A tryptophan in a loop of the target, the small ribosomal subunit biogenesis GTPase RsgA, is the most distinctive residue of this site. Prolines, charged side chains and accessible backbone make up much of the surface around it, which a 79-residue minibinder meets with its second and third helices. All structures here are computed, and every verdict on binding comes from a predicted score for the interface, not a measurement.

Target sequence: MEEHKTHGLIIKAQSGFFWVETGAGIVVCQLRGKLKQGKATGDIAALGDHVEITILPDKSGVIESVEERKQAITRLDPRPQGEYQQILLANADQAIFVFACANPNPKLKMLDRFLVVAEKQKIPPIIVANKIDLVDDAKNIFGLYETLGYRVIYTSTKNNIGIAEIKNQLQNKISALAGPSGVGKSSLLNAIQNGLGLAVNEISKAMNKGKHTTVTREMFKLDDGGYVADTPGWKSLGLWDTEPEEMDAYFPELKNLVSQCQFSNCTHQHEPNCAVLKALKENKIHQDRYDSYIKLRSGKAYS

Starting binder sequence: GFDEELEEILAEIMRQADEQGMPEGDLQEEIDLAINEQATRVFNAARAQGLSREEARAEARRFMQRAYAMAAEMMRRRR

Co-folded model of the target and the binder:
């Protein structure tokens, strides 16, 4: 029997096996041995990778090569065996940050951290302000982020508001999903596609159980095209190797002012003729955003 | 040092989690965040001492390994 090559997308990874979606269906694959012979400092193949595979006579597959990634959501794995860069999701087109307007109250400092991670990893963020039915004016809470240039989608699963808009945003895209507990991620996903919230939640629970379960990474196909993967560890993703001097580049409202500061190495804390401090005094920069910058720059957890 | 500071931070996180009935997954996320924020301080301190970026990354990584071991021990005693 002849072997033949085809291309596909990794939609699930578990224990050295990769489920590759092709035009003819899903093929369960392993890496070809020569891909493993290099000294890799991170995942050779991961969820969201585009791959070339060979289908064997027994209908299993072998991954021959991994196509160049546009971007990736990564975490440095602190395993005792040494440094290893984990790819949580390759080729993510966007990150979807779900926060509730109430119950729970939005922790906007957490959102600010999420946004900095997205800026650093070059993953376009989309903010979902959920449960808008619980407040009089959701724009009073999240409208700041629109003025910073972030897309905010206002939703209520109870009142079926914004569901069509988020469905359109997800269409034909690989989307990473993140947000704190209780914000309504599962109900939002179920409103987008029946059963999706349950499927995603079960994978997320397995990932959060820690060392005693086999880690499975999976993204779920959307009926209208595209994929969604939950990324429950987003807030802990790697800022620890960020130089303090680069932090202002991850705040759009600071980045646009840095060239106007008197000093090229301005920390925006005490320097004379600092454009950032001037903008802050003039209320052109929101105090809470500046506080997040200071906190993240210093690594101070909570104060 | 950094390890002792983290232990105090984690102890307070766990105390608050018990008072609030925090789900285990949420507690793990708070622990992960605290460890990563402390690792930032370790990295920054190493850079301030003149270590290269790679050396500072290695220092922070070794700290994170100890930190996760510490957190696991504290979680075991909590039960």
């Amino acid at each position: 029997m002849e072997e033949h090559k085809t291309h596909g997308l990794i939609i699930k990874a578990q224990s050295g096996f990769f489920w590759v979606e092709t035009g003819a269906g899903i093929v369960v694959c392993q890496l070809r041995g020569k891909l493993k012979q290099g000294k890799a400092t991170g995942d050779i193949a991961a969820l969201g990778d585009h791959v070339e595979i060979t289908i064997l006579p027994d209908k299993s597959g072998v991954i021959e090569s991994v196509e160049e990634r546009k971007q990736a959501i990564t975490r440095l794995d602190p395993r005792p065996q040494g440094e290893y860069q984990q790819i949580l999701l390759a080729n993510a087109d966007q990150a979807i940050f779900v926060f509730a307007c109430a119950n729970p109250n939005p922790k906007l400092k957490m959102l600010d951290r999420f946004l900095v991670v997205a800026e650093k990893q070059k993953i376009p963020p989309i903010i979902v302000a959920n449960k808008i039915d619980l407040v009089d004016d959701a724009k009073n809470i999240f409208g700041l982020y629109e003025t910073l240039g972030y897309r905010v989608i206002y939703t209520s699963t109870k009142n079926n508001i914004g569901i069509a808009e988020i469905k359109n945003q997800l269409q034909n895209k690989i989307s990473a999903l993140a947000g704190p507990s209780g914000v309504g991620k599962s109900s939002l996903l179920n409103a987008i596609q029946n059963g999706l919230g349950l499927a995603v939640n079960e994978i997320s629970k397995a990932m959060n159980k820690g060392k005693h379960t086999t880690v499975t990474r999976e993204m779920f196909k959307l009926d209208d095209g595209g994929y969604v993967a939950d990324t429950p560890g987003w807030k802990s993703l790697g800022l620890w190797d960020t130089e303090p001097e680069e932090m202002d580049a991850y705040f759009p409202e600071l980045k646009n002012l840095v060239s106007q500061c008197q000093f090229s190495n301005c920390t925006h804390q005490h320097e004379p003729n600092c454009a950032v401090l001037k903008a802050l005094k003039e209320n052109k920069i929101h105090q809470d955003r500046y506080d997040s910058y200071i906190k993240l720059r210093s690594g101070k957890a909570y104060s | 040092g950094f390890d002792e500071e983290l232990e105090e931070i984690l102890a307070e996180i766990m105390r608050q989690a018990d008072e609030q009935g925090m789900p285990e997954g949420d507690l793990q996320e708070e622990i992960d965040l605290a460890i990563n924020e402390q690792a930032t301080r370790v990295f920054n301190a190493a850079r301030a001492q003149g270590l290269s970026r790679e050396e500072a990354r290695a220092e922070a990584r070794r700290f994170m390994q100890r930190a996760y071991a510490m957190a696991a021990e504290m979680m075991r005693r909590r039960r």

## Variant 1: Arg61Val

Arg61Val replaces an arginine on binder helix 3 that lies against target Glu83 and forms a salt bridge with it. The calculation favors the mutation, and the variant becomes the working design.

Val61 still touches Glu83 and also reaches target Trp240, while binder Arg53 loses its salt bridge to target Glu246. Nonpolar contact with the tryptophan probably outweighs the lost charge pairs.

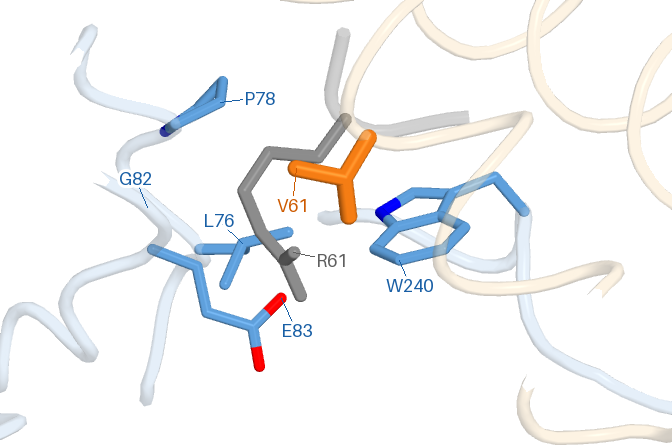
Arg61Val near target Pro78, Glu83 and Trp240, with the old side chain in gray, the new one in orange and target residues in blue. The close-ups each come from a single predicted structure, whose polar contacts are dashed; the text follows the consensus of the predictions, so the two can differ.

## Variant 2: Ala60Ile

Next door on helix 3, Ala60Ile enlarges a residue that rests on target Trp240. This variant scores below the working design, so alanine stays.

Ile60 touches Trp240, but binder Val61 shifts from that ring to target Pro78, and binder Tyr68 loses its contact with the proline. The branched side chain seems to crowd its neighbors.

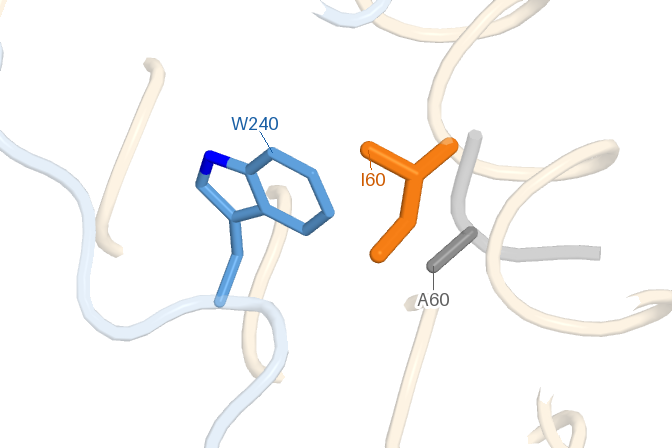
Ala60Ile beside target Trp240.

## Variant 3: Asn36Tyr

On binder helix 2, Asn36Tyr replaces an amide that hydrogen-bonds to the backbone of target Ser236. Computed binding goes down, and the variant is set aside.

Tyr36 lies against target Ser236 and Trp240, but the hydrogen bond is gone and binder Ala39 loses its packing against Trp240. In this setting, the ring apparently does not repay those losses.

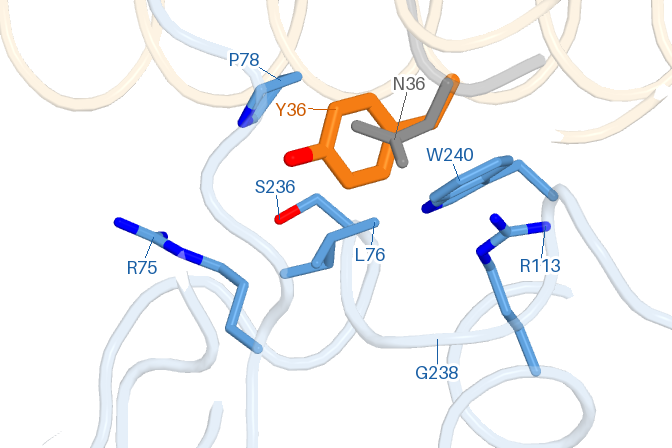
Asn36Tyr among target Arg75, Leu76, Ser236 and Trp240.

## Variant 4: Asn36Tyr, Thr40Gln, Arg57Lys

Asn36Tyr again replaces the partner of target Ser236, now together with Thr40Gln and Arg57Lys. Binder Thr40, on helix 2, touches target Trp240 and Gly299; binder Arg57, on helix 3, touches Trp240 and pairs with target Glu83 and Asp241. The combination is superior by the score, and all three mutations enter the working design.

Gln40 keeps the threonine's contacts and adds a hydrogen bond to the backbone of target Leu296. Lys57 stays on Trp240 without either salt bridge, and Tyr36 packs as before, again at the expense of binder Ala39. The new backbone bond is a plausible source of the gain, but no single mutation can be credited.

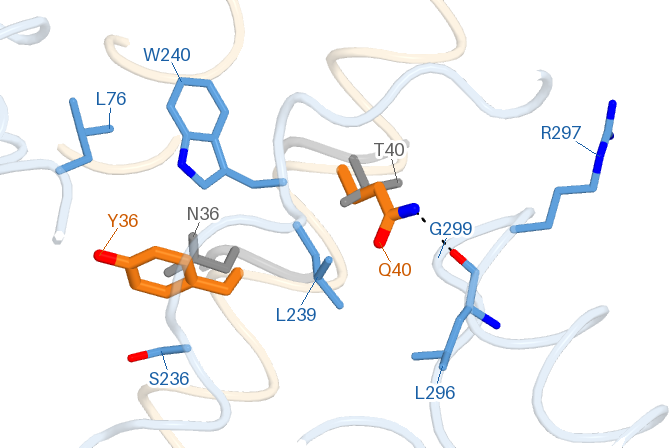
Thr40Gln and Asn36Tyr with target Ser236, Trp240, Leu296 and Gly299.

## Variant 5: Gly25Glu

Gly25Glu adds a side chain at a helix 2 position that has no lasting contact with the target. Computed binding is essentially unchanged, and glycine is retained.

Glu25 reaches target Asn208, a peripheral contact that appears to be worth little.

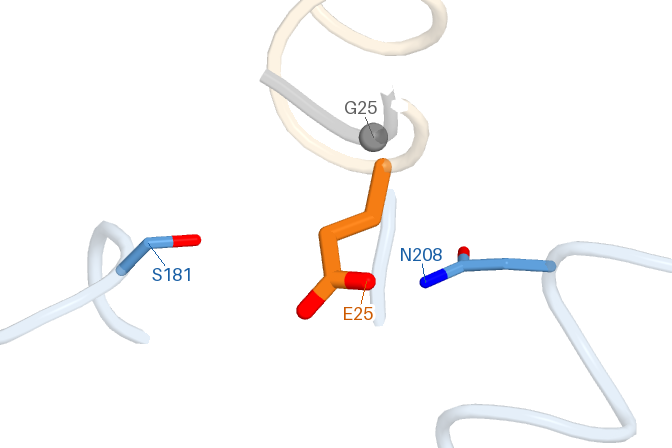
Gly25Glu near target Ser181 and Asn208.

## Variant 6: Glu30Gln

Glu30Gln neutralizes the helix 2 residue that forms a salt bridge with target Lys235. The calculation strongly disfavors it, and Glu30 remains.

Gln30 finds no stable partner, although binder Val61 gains contact with target Pro78. Because glutamine is nearly the same size as glutamate, the missing negative charge is the likely cause.

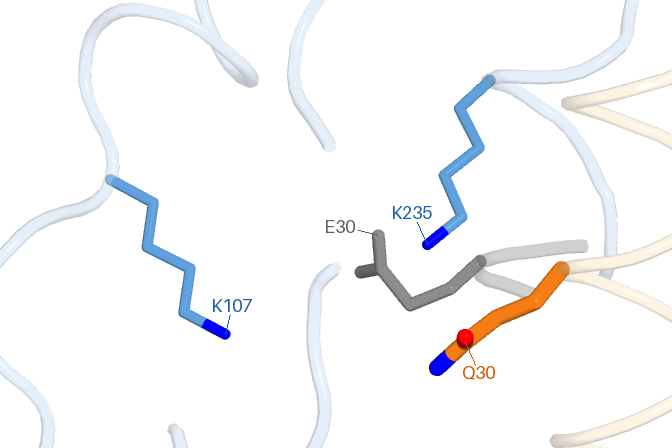
Glu30Gln with target Lys107 and Lys235.

## Variant 7: Ala39Glu, Gln40Ala, Glu54Arg

Ala39Glu changes a residue that only grazes target Trp240, and Gln40Ala shortens one that contacts target Trp240, Gly299 and the Leu296 backbone. Glu54Arg reverses a helix 3 charge that has no regular partner on the target. The variant scores far below the working design and is dropped.

The binder can no longer be placed reliably, so there are no new contacts to interpret. Losing the glutamine or putting a charge beside the tryptophan could each contribute.

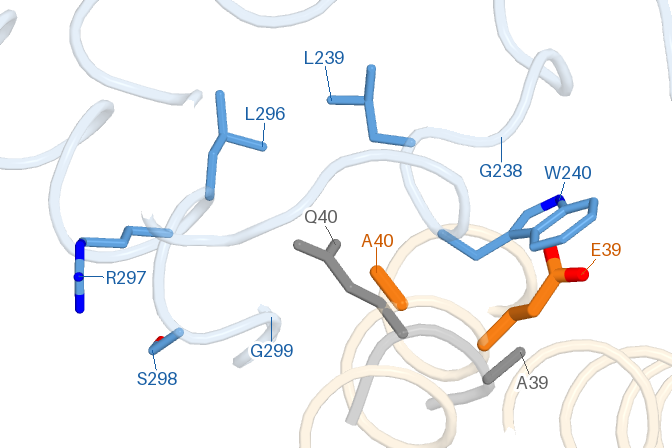
Gln40Ala and Ala39Glu with target Leu239, Trp240, Leu296 and Gly299.

## Variant 8: Asn44Gln

Asn44Gln lengthens a helix 2 amide that touches target Pro244 and hydrogen-bonds to the backbone of target Arg297. Computed binding goes up sharply, and the mutation is carried forward.

Gln44 keeps both interactions and adds a bond to the backbone of target Thr242. Elsewhere, binder Glu37 gains packing against target Arg113, and binder Arg41 leaves target Lys300. One extra methylene probably lets the amide, which both donates and accepts hydrogen bonds, bridge two stretches of target backbone.

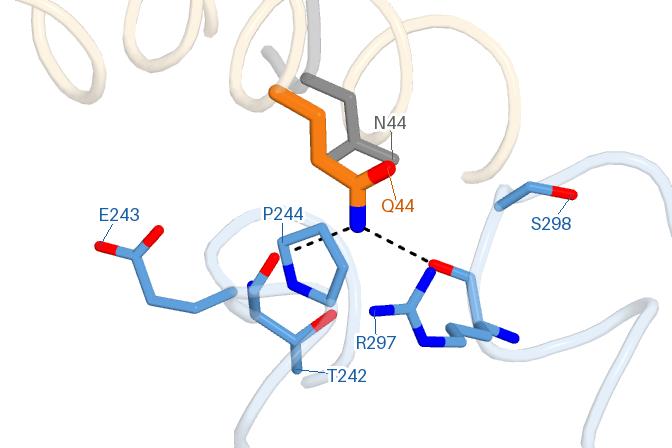
Asn44Gln among target Thr242, Pro244 and Arg297.

## Variant 9: Gln40Met

Binder Gln40 now lies against target Leu239, Trp240 and Gly299, with hydrogen bonds to target Thr242 and the Leu296 backbone. Gln40Met substitutes a nonpolar chain of similar length. It is predicted to be damaging and is not kept.

Met40 touches target Leu239, Trp240 and Thr242 but makes neither hydrogen bond, which suggests that filling this space is not enough without the amide.

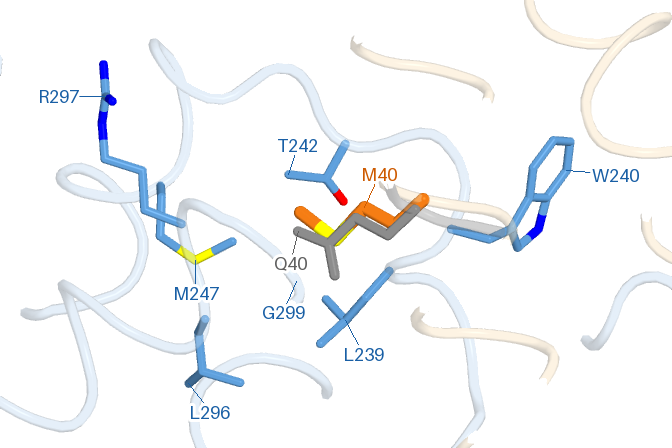
Gln40Met with target Leu239, Trp240, Thr242 and Leu296.

## Variant 10: Glu37Gln

Glu37Gln takes the charge off a helix 2 residue that touches target Arg113 and Ala301 and forms a salt bridge with the arginine. The mutation is predicted to be tolerated, with no clear gain, so the working design keeps Glu37.

Gln37 only brushes target Arg113 and the stretch from Gly299 to Ala301. This salt bridge seems dispensable, unlike the one made by binder Glu30; the contacts alone do not explain the difference.

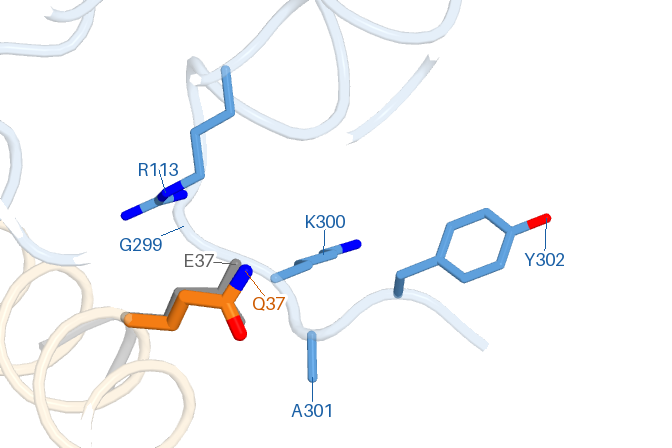
Glu37Gln near target Arg113, Gly299, Lys300 and Ala301.

## Variant 11: Gly1Ser, Gln28Arg, Glu37Gln

Glu37Gln, facing target Arg113 and Ala301, returns with Gly1Ser at the binder's N-terminus and Gln28Arg on helix 2, two positions without persistent target contacts. The variant scores about level with the working design and is not adopted.

Ser1 stays out of the interface, Arg28 hydrogen-bonds to the backbone of target Asn208, and Gln37 touches Ala301. Binder Gln65 loses its bond to the backbone of target Pro78. These changes may cancel, or each may be minor.

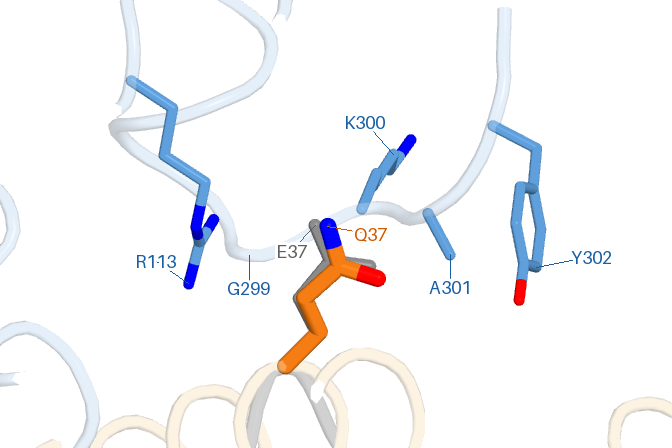
Glu37Gln with target Arg113, Ala301 and Tyr302.

## Variant 12: Leu33Lys, Arg41Ser, Tyr68Phe

On helix 2, Leu33Lys replaces a leucine lying against target Arg113 and Lys235, and Arg41Ser shortens a residue touching target Gly299. On helix 3, Tyr68Phe removes the hydroxyl from a ring that rests on target Pro78. The set is inferior by the score and is discarded.

Lys33 makes only glancing contact with target Lys235 and Ser236, whereas Ser41 bonds to the Gly299 backbone and Phe68 stays on Pro78. Among other shifts, binder Glu37 stops packing against Arg113. A lysine next to two positive target residues is the likeliest problem, though it is not tested alone.

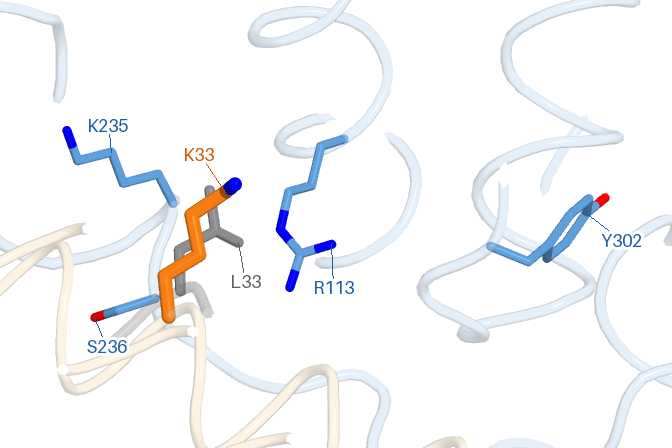
Leu33Lys beside target Arg113, Lys235 and Ser236.

## Variant 13: Gln40Tyr, Phe43Asp, Val61Arg

Gln40Tyr puts a ring in place of the amide bonded to target Thr242 and Leu296. Phe43Asp replaces a helix 2 ring lying along target Asp241, Thr242 and Glu243, and Val61Arg restores arginine where valine touches target Glu83 and Trp240. Computed binding falls steeply, and none of the three is kept.

No dependable model of the complex emerges. Crowding at binder position 40, repulsion between Asp43 and the acidic target loop, and loss of the valine are all possible reasons.

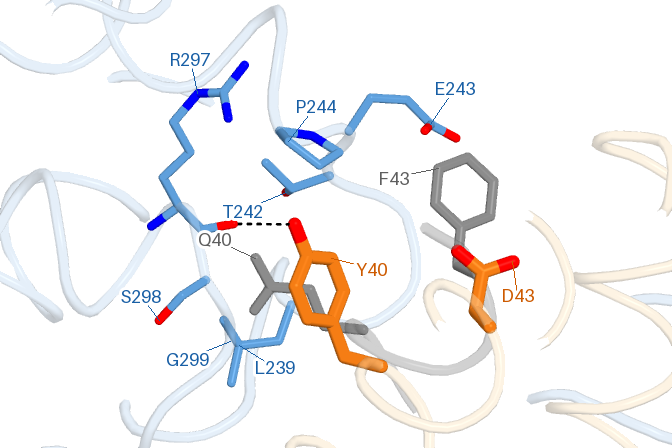
Gln40Tyr and Phe43Asp with target Leu239, Thr242, Glu243 and Gly299.

## Variant 14: Glu30Gln, Ala39Pro, Lys57Ile

Glu30Gln again alters the partner of target Lys235. It comes with Ala39Pro, at a residue that skims target Trp240, and Lys57Ile, at one that lies against that ring. The variant is heavily disfavored by the calculation, leaving the working design unchanged.

Pro39 touches target Leu76 and Ile57 touches target Tyr84 and Trp240, but Gln30 has no salt bridge. Binder Asp26 and Tyr36 lose their hydrogen bonds to target Ser181 and Leu76, respectively, and binder Leu33 leaves target Arg113. Glu30Gln could explain much of the drop, given its effect alone, and proline may also distort helix 2.

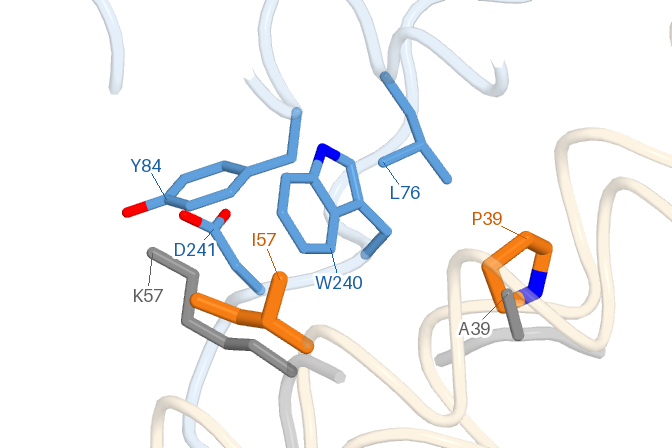
Lys57Ile and Ala39Pro with target Leu76, Tyr84, Trp240 and Asp241.

## The resulting design

Variant 8 is the best overall. It carries Asn36Tyr, Thr40Gln, Asn44Gln, Arg57Lys and Arg61Val, scores far above the starting binder, and has a confidently predicted interface.

Final binder sequence: GFDEELEEILAEIMRQADEQGMPEGDLQEEIDLAIYEQAQRVFQAARAQGLSREEAKAEAVRFMQRAYAMAAEMMRRRR

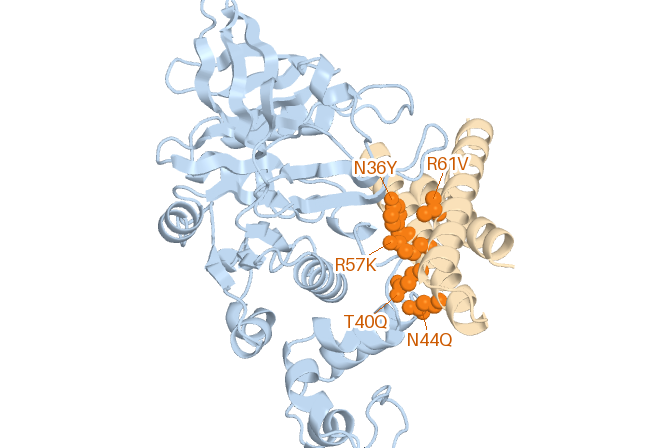
The whole final complex, with the target in pale blue, the binder in pale orange and the side chains that differ from the start as orange spheres.

## What the target wants

The predictions favor a negative charge at binder position 30, facing target Lys235, and glutamines at positions 40 and 44, whose amides reach target Thr242 and the backbone of Leu296 and Arg297. Single mutations support all three choices.

Around target Trp240, they favor a small residue at binder position 60 and valine over arginine at 61. Binder Tyr36, Lys57 and Met64 also cover the ring, though Tyr36 is favored only in combination with Gln40 and Lys57, and Met64 is untested. Nonpolar Leu33 and Phe43 on the binder look worth keeping, on the weaker evidence of combined mutations. Losing the charge at binder position 37 or reaching toward target Asn208 makes little predicted difference.

The calculations argue against neutralizing binder Glu30, enlarging Ala60 to isoleucine or removing the Gln40 amide. Less directly, they warn against glutamate or proline at binder position 39, and against placing like charges opposite the target's basic Arg113 and Lys235 or its acidic Asp241 and Glu243.